# Antibody Fv substitutions at a polar site on a heavy metal transport/detoxification protein

A protein surface rich in polar and charged side chains is a difficult one to bind, because each group stripped of water needs a new partner and there is little hydrocarbon to bury in return. The site considered here, on a heavy metal transport/detoxification protein from Propionibacteriaceae, posed this problem across a helix face and the adjoining loop and strand. All structures and binding effects were computational predictions, not measurements.

Target sequence: MKSKYVVTGMTCGHCVNHVTEEVSALPGVRKVKVKLDDGSMAITSAEPIDFDAIKAAVTEAGEDYQVQPA

Starting antibody Fv: VH: QVQLQESGPGLVKPSETLSLTCTVSGGSLTSEHLQNGWIRQPPGKGLEWIGSIDPSGSANYNPSLKSRVTISVDTSKNQFSLKMNSMTAADTAVYYCARIVFIEGYDDPDRILAYFSYWGQGTLVTVSS VL: QSALTQPPSVSGAPGQRVAISCTGSSADIGADNDVHWYQQLPRTAPKLLIYGGSNPRSGVPDRFSGSQSGTSASLVITGLQPEDEADYFCQSYVSSSGISVFGTGTKVTVL

Predicted starting complex, target first:
Amino acid sequence: MKSKYVVTGMTCGHCVNHVTEEVSALPGVRKVKVKLDDGSMAITSAEPIDFDAIKAAVTEAGEDYQVQPA
Amino acid sequence: QVQLQESGPGLVKPSETLSLTCTVSGGSLTSEHLQNGWIRQPPGKGLEWIGSIDPSGSANYNPSLKSRVTISVDTSKNQFSLKMNSMTAADTAVYYCARIVFIEGYDDPDRILAYFSYWGQGTLVTVSS
Amino acid sequence: QSALTQPPSVSGAPGQRVAISCTGSSADIGADNDVHWYQQLPRTAPKLLIYGGSNPRSGVPDRFSGSQSGTSASLVITGLQPEDEADYFCQSYVSSSGISVFGTGTKVTVL
């Protein structure tokens, strides 16, 4: 299953890696792809992931980051 | 948030096998971007990487330890383990488990970033007769 | 396993700048082998400080910075504080063999 989001507030390439780590730790997540250019985030998972959990993981990576469904 | 905790015996006799377990809470072990590893530190000395394992059970080991080390993972229990055979006094150390972030570099997919993002508190293992 | 080379110790007064070098072979440090840094406070586990050569972990004070060029990397602490007294380790990953390599460690003493 693949779901898509937009993450805003990332200002540098290394921010992408921390978002990837925190979202990857969510239950059932197999792969995460984040791009700095447009803030796109694609999540591959076994099951649908609760959006509140995604928001919490993104906030853990950076308190100024925000995420919306794409 | 992610926490790692080592468990196992603090005392091992020479020539016997060390067995340690790391329990992970606050996160899962299923993502291809995460691996799990073991590192040790003899008292007053530096860090030595022992090995790491991915979610599929594929492991890499420090070449100097490879013949006597086995790492395994049980993703359903959120645990991974270390077995080390033929322990000697030189193996006395604090043993850490750690989470490894394992991802491609932002600007180059051939560039692999692999670093230890979260560490357990460590457990002292003493090898003594 | 070879280790990355670090000076055994460096020292500075509060407010001063200290730098810690980390050197390795071209197989251990290079364009595809980023250096990561860890702080180990007394009697605690290591904690990730800098990753990918120059990227601070969230919550790391601005006075910590990393850089990497050729087969060397450097961790710099500006405005040295008493709480920075710790052991510091560099680390790299050799993707061709799947091996992680730690540096020999540097004790930072605040005078």

Residues were numbered sequentially along each chain, and antibody residues are marked heavy or light. Initially, CDR-H1 lay along target S24, A25 and V29 to V32, relying heavily on hydrogen bonds to the backbone. CDR-H3 covered the helix around target N17 and E21, while the light chain met target H14, H18 and E21. Each variant was compared with the parent sequence, meaning the highest-ranked design at that point.

## 1. Heavy H33F, heavy I103M and light N55H

The variant combining heavy H33F, heavy I103M and light N55H ranked worse and was dropped. In the parent, heavy H33 had hydrogen-bonded to the target V32 backbone, heavy I103 had rested against target N17, and light N55 had bonded to target H14. Phenylalanine lacks a side-chain hydrogen-bonding group, but the variant could not be placed reliably, so the cause remained unknown.

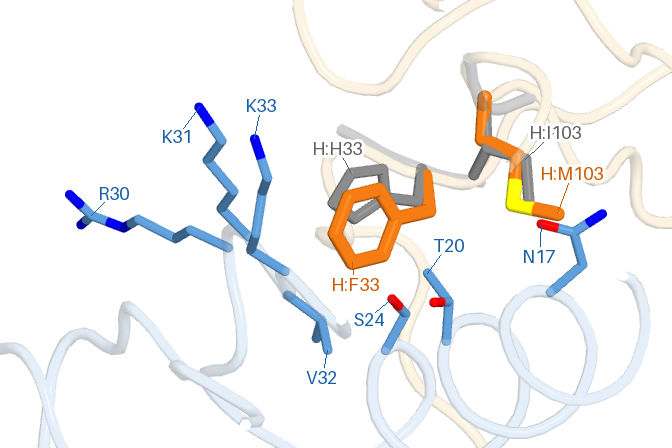
Heavy H33F and I103M, overlaid on the earlier pose near target N17, T20 and V32, with old side chains gray, new ones orange and target residues blue. Dashes in these pictures mark polar contacts in a single prediction; the text counts only contacts that most of the models share.

## 2. Heavy T30N, heavy S117N and light P56Q

With heavy T30N, heavy S117N and light P56Q, the modelled interface deteriorated, and the parent was retained. Heavy T30 had hydrogen-bonded to the target V29 backbone and heavy S117 to target E21, whereas light P56 had no lasting contact. The longer amides may have been poor geometric replacements for hydroxyls, although no dependable pose emerged to test this.

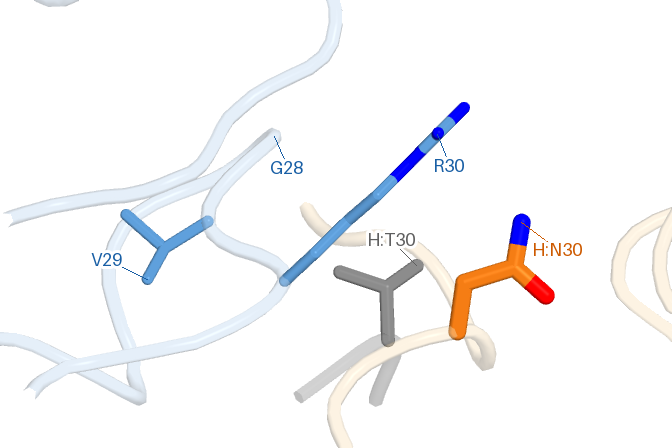
Heavy T30N beside target G28, V29 and R30.

## 3. Heavy I103M

Heavy I103M alone left the ranking essentially unchanged and was not adopted. The flexible methionine in CDR-H3 preserved the contact with target N17 and extended to target T20, while light R57 stopped leaning against target H18. Gain and loss may have cancelled.

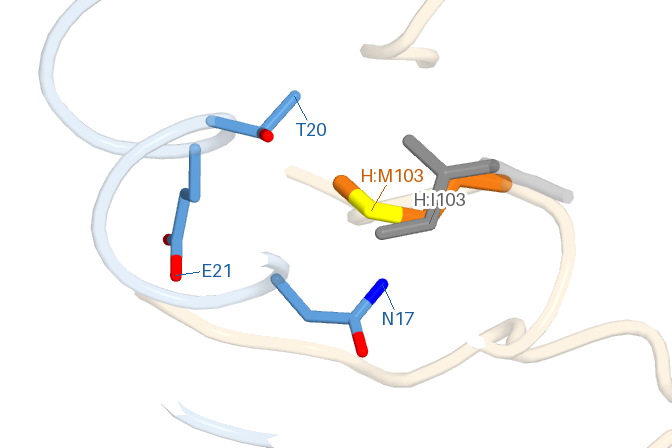
Heavy I103M with target N17, T20 and E21.

## 4. Heavy S31N

The heavy S31N variant was expected to be a weaker binder and was discarded. The CDR-H1 serine had nestled against target S24 and hydrogen-bonded to it, while its backbone paired with target V29. The variant's position on the target was uncertain, but the outcome suggested that this close approach suited a small hydroxyl better than an amide.

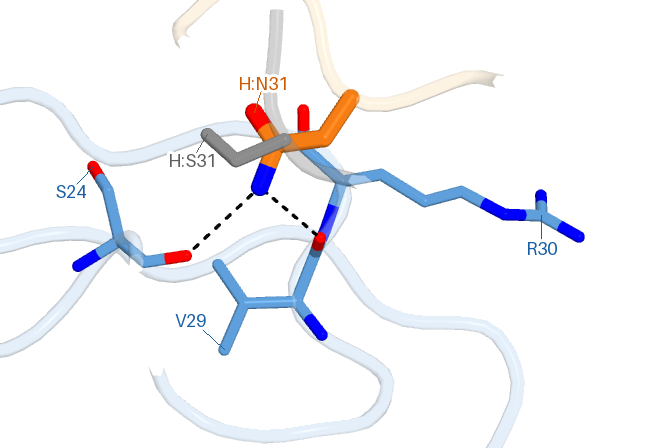
Heavy S31N among target S24, V29 and R30.

## 5. Heavy E104P, heavy G105D and light N55H

Introducing heavy E104P, heavy G105D and light N55H made the modelled interaction stronger, and this variant became the parent sequence. Heavy D105 accepted a hydrogen bond from target N17, where glycine had made no regular contact. Heavy P104 only grazed target N17, as glutamate had, and light H55 preserved the asparagine's interactions with target H14.

Heavy Y106 gained hydrogen bonds to target N17 and the L36 backbone, and heavy H33 reached target S24. Bonds from heavy S117, heavy Y118 and light Y51 to target E21, E22 and H14, respectively, disappeared. Proline may have stiffened CDR-H3, but the individual contributions were unresolved.

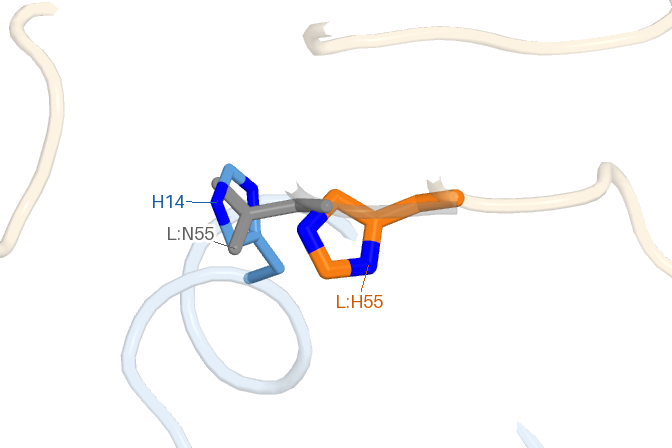
Light N55H next to target H14.

## 6. Heavy S31K, heavy I103L and heavy Y106N

Heavy S31K, I103L and Y106N together ranked far worse, leaving variant 5 as parent. Heavy Y106 had spread across target G13, V16 and L36, a nonpolar patch that asparagine would cover poorly. Heavy S31 had touched target S24, and heavy I103 target T20. Losing the ring and crowding heavy position 31 were plausible causes, but no trustworthy binding mode was obtained.

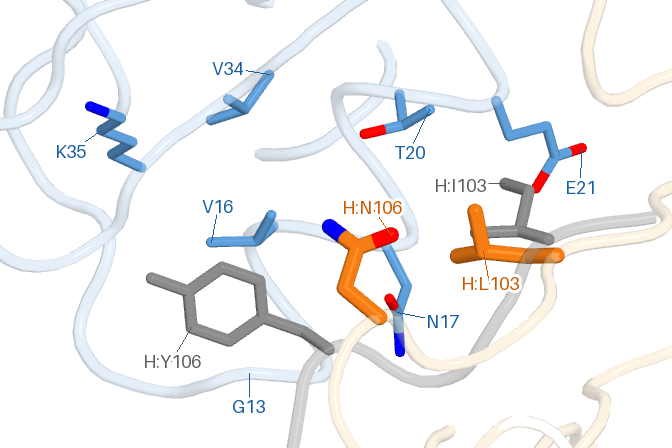
Heavy Y106N and I103L, overlaid on the earlier pose near target G13, V16, N17 and T20.

## 7. Heavy D105L

Heavy D105L weakened the modelled interaction and was rejected. Leucine could not reproduce the aspartate's hydrogen bond to target N17 and merely brushed target H14 and N17. The heavy Y106 backbone also lost its bond to target N17, and at target E21 a bond from heavy S117 replaced one from heavy Y115. This single substitution suggested that the aspartate helped organize the loop's polar contacts.

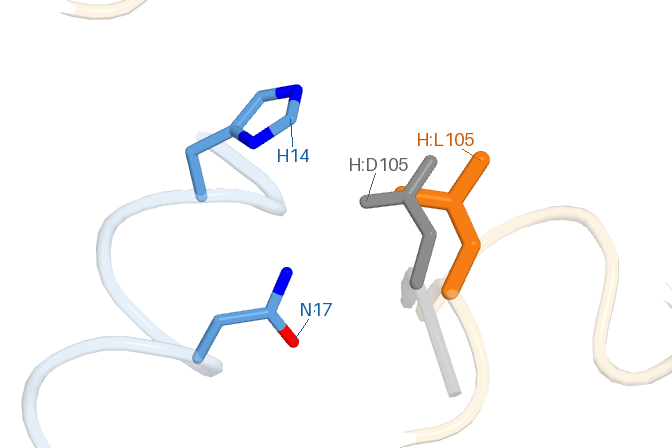
Heavy D105L facing target H14 and N17.

## 8. Light S58V

The modelled interface was about as good with light S58V as without it, so serine was kept. This CDR-L2 residue had skimmed target H18 and E60, and valine skimmed only E60. So peripheral a position apparently had little use for either a hydroxyl or extra hydrocarbon.

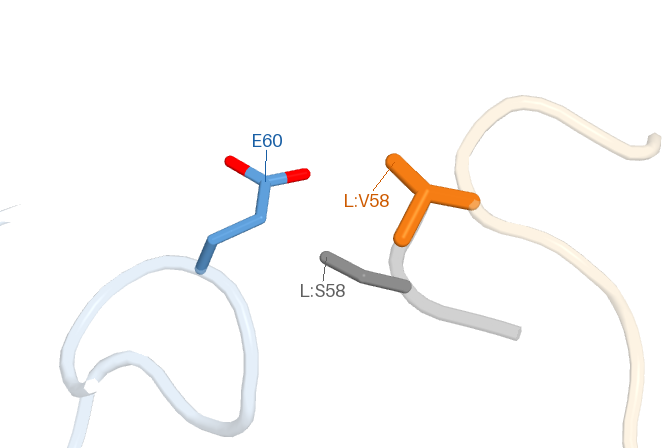
Light S58V near target E60.

## 9. Light D34Y

The light D34Y variant was expected to be a stronger binder and became the new parent. Neither aspartate nor tyrosine at this CDR-L1 position touched the target consistently. However, light Y51 now lay against target H14 and hydrogen-bonded to it. The benefit was presumably indirect, perhaps from repositioning neighbouring residues or removing a negative charge from an antibody facing an acidic helix.

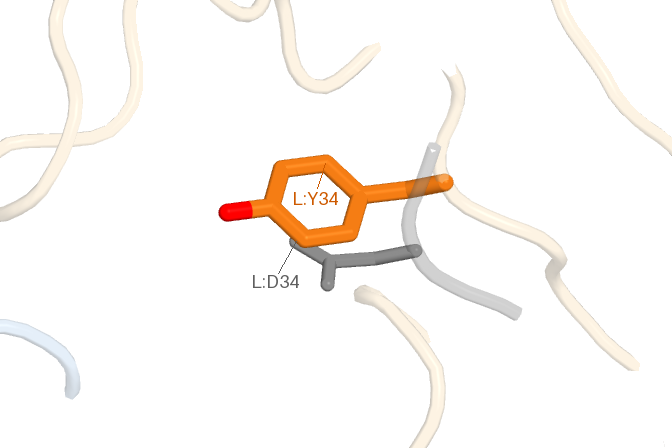
Light D34Y, with no target residue close enough to be drawn.

## 10. Heavy G26N, heavy E32S and heavy H33R

The modelled interface deteriorated sharply with heavy G26N, E32S and H33R, and none was kept. Heavy S32 preserved the backbone pairing with target R30 but lost the glutamate's packing and salt bridge with target K31. Heavy R33 still bonded to the target V32 backbone, yet no longer lay against target K31 or V32. Heavy N26 remained marginal, like the glycine. Exchanging a negative charge for a nearby positive one probably suited target K31 poorly.

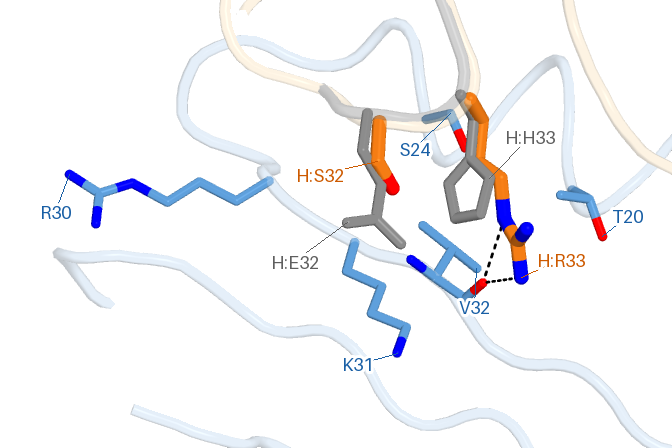
Heavy H33R and E32S with target T20, S24, R30, K31 and V32.

## 11. Heavy S28L, heavy T30V and heavy S31G

A much weaker binder was expected from heavy S28L, T30V and S31G, so variant 9 remained the parent. The three original residues had hydrogen-bonded to the backbone of target A25 or V29, and all those bonds vanished. Heavy L28 rested on target G28, heavy V30 disengaged, and heavy G31 only just reached target R30. Light Y51 also released target H14. Nonpolar replacements appeared ill suited to this exposed target backbone, although their effects could not be separated.

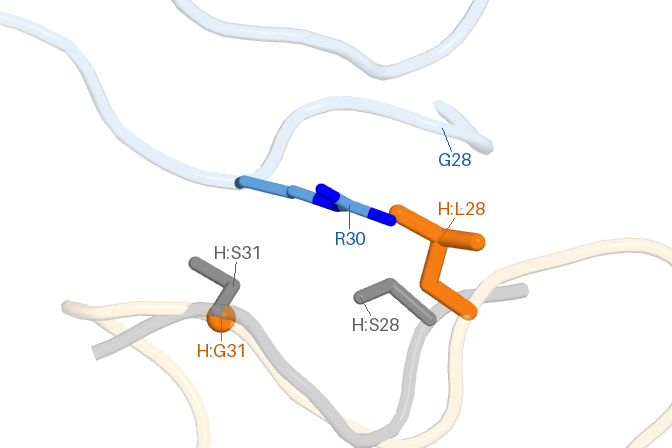
Heavy S28L and S31G near target G28 and R30, with the old binder overlaid on the new pose.

## 12. Heavy S28M, heavy H33D and heavy D105H

The variant carrying heavy S28M, H33D and D105H ranked far below its parent and was set aside. Heavy D33 formed a salt bridge with target K31 and a hydrogen bond to target S24, but gave up the histidine's broad packing and its bond to target V32. Heavy M28 lost the serine's contacts, and heavy H105 traded the bond to target N17 for contact with target H14. CDR-H3 packing also thinned. The new polar pairs apparently could not offset these losses.

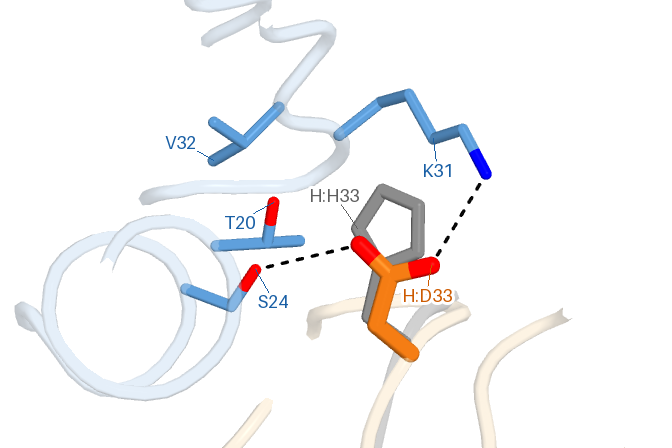
Heavy H33D among target T20, S24, K31 and V32.

## 13. Heavy S28D

Heavy S28D improved the modelled interface and was carried forward. Serine had hydrogen-bonded to the backbone of target A25 and V29, whereas aspartate sat against target P27 and bonded to the G28 backbone. A short carboxylate is a good acceptor for exposed backbone amides, which may explain the preference, despite heavy Y115 losing its packing against target E21.

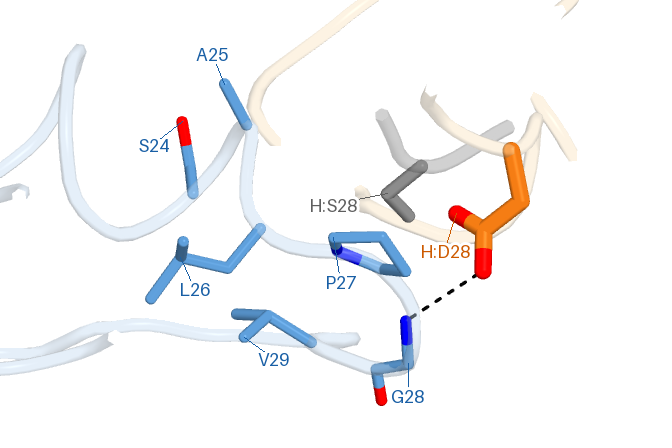
Heavy S28D along the target segment from S24 to V29.

## 14. Heavy H33F, heavy R99K and heavy I103M

Adding heavy H33F, R99K and I103M gave a variant that ranked better and took over as parent. Heavy F33 kept only the histidine's contact with target T20, heavy M103 covered target N17 and T20 instead of T20 and E21, and heavy K99 lost a faint contact with target A25. Heavy V2 and L34 closed onto target A25, and heavy S31 bonded to the target S24 backbone. The bonds to target V29 and the K31 salt bridge were lost.

Better nonpolar coverage of the helix may have outweighed these losses, but no substitution could be credited individually. This design contained all the substitutions of variant 1, indicating that their effect depended on the surrounding sequence.

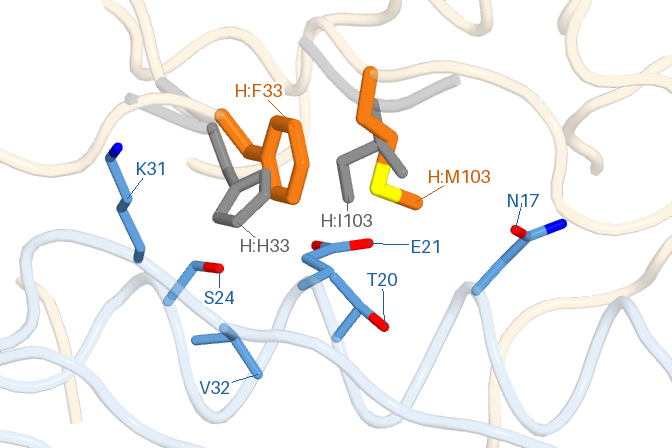
Heavy H33F and I103M with target N17, T20, E21, S24, K31 and V32.

## 15. Light D28E

Light D28E left the modelled interaction about as strong as before and was not retained. Neither residue engaged the target from this CDR-L1 position, consistent with little effect from lengthening a side chain while preserving its charge.

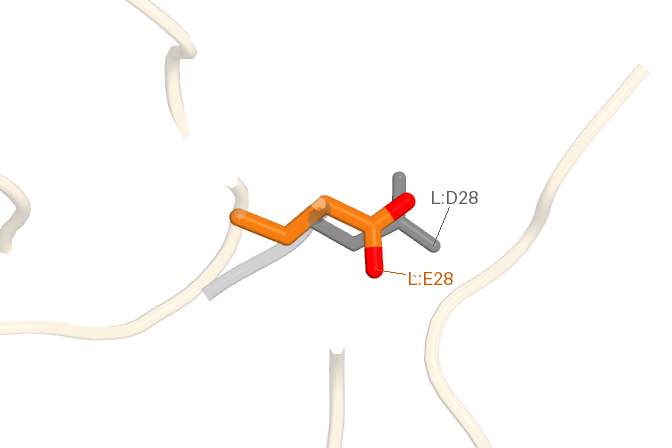
Light D28E, with no target residue within drawing range.

## 16. Heavy G26L, heavy D28Y and heavy E32D

The combination of heavy G26L, D28Y and E32D ranked worse, and the parent stood. Heavy D32 reproduced the glutamate's contacts with target R30 and K31, and heavy L26 stayed peripheral. Heavy Y28 lost the aspartate's contact with target P27 and its bond to G28, making it the likeliest, though unproven, cause. Heavy S31 also switched its hydrogen bond from target S24 to V29.

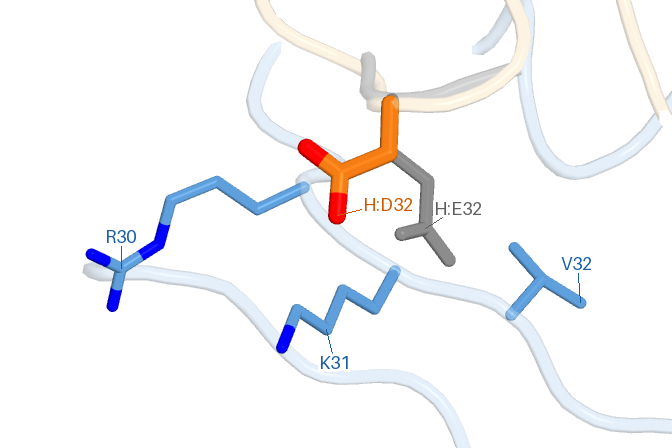
Heavy E32D beside target R30, K31 and V32.

## 17. Heavy G26E, heavy S31I and heavy Y115T

With heavy G26E, S31I and Y115T, the modelled interaction became far weaker, and the substitutions were discarded. Heavy G26 had been marginal, but heavy S31 and Y115 had each combined packing with a hydrogen bond, to target S24 and E21 respectively. Isoleucine lacks the hydroxyl and threonine the reach, although these explanations remained tentative without a well-defined complex.

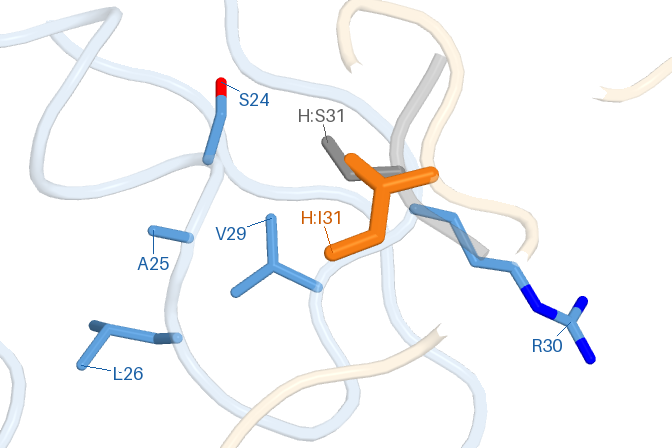
Heavy S31I among target S24, A25, L26, V29 and R30.

## The resulting design and the target's preferences

Variant 14 was the best overall, ranking far above the starting antibody with a confidently predicted interface. It carried heavy S28D, H33F, R99K, I103M, E104P and G105D, plus light D34Y and N55H.

Final antibody Fv: VH: QVQLQESGPGLVKPSETLSLTCTVSGGDLTSEFLQNGWIRQPPGKGLEWIGSIDPSGSANYNPSLKSRVTISVDTSKNQFSLKMNSMTAADTAVYYCAKIVFMPDYDDPDRILAYFSYWGQGTLVTVSS VL: QSALTQPPSVSGAPGQRVAISCTGSSADIGADNYVHWYQQLPRTAPKLLIYGGSHPRSGVPDRFSGSQSGTSASLVITGLQPEDEADYFCQSYVSSSGISVFGTGTKVTVL

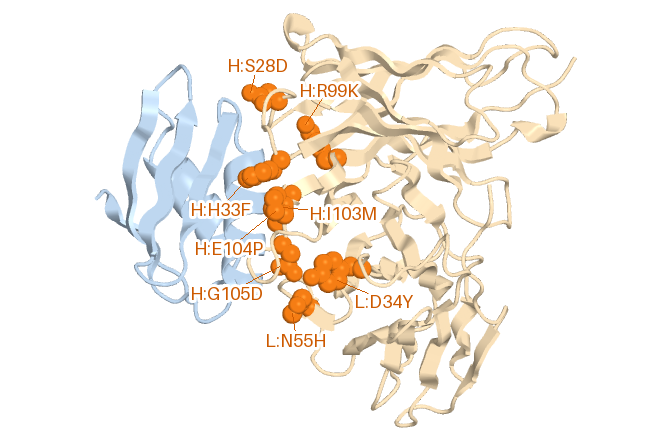
The final complex, with the target pale blue, the binder pale orange and side chains that differ from the start shown as orange spheres.

The predictions favored short polar side chains where hydrogen bonds had to be made at close range. Single substitutions supported aspartate at heavy 28 for the target P27–G28 loop, serine at heavy 31 for target S24, and aspartate at heavy 105 for target N17. They also supported tyrosine at light 34, apparently acting indirectly.

Less directly, the models favored nonpolar cover along the helix: heavy Y106 over target G13, V16 and L36, heavy F33 and M103 at target T20, and heavy V2 and L34 at target A25. Acidic target E21 and E22 were served by heavy Y115, heavy Y118 and light R57, and target H14 by light Y51 and H55. Heavy E32 paired with the target strand through its backbone.

The changes to avoid were replacing heavy S31 and placing bulky side chains at heavy 28 or 105. Charged residues at heavy 33 and smaller replacements for heavy Y106 or Y115 also accompanied poor predictions, though only in combination with other substitutions.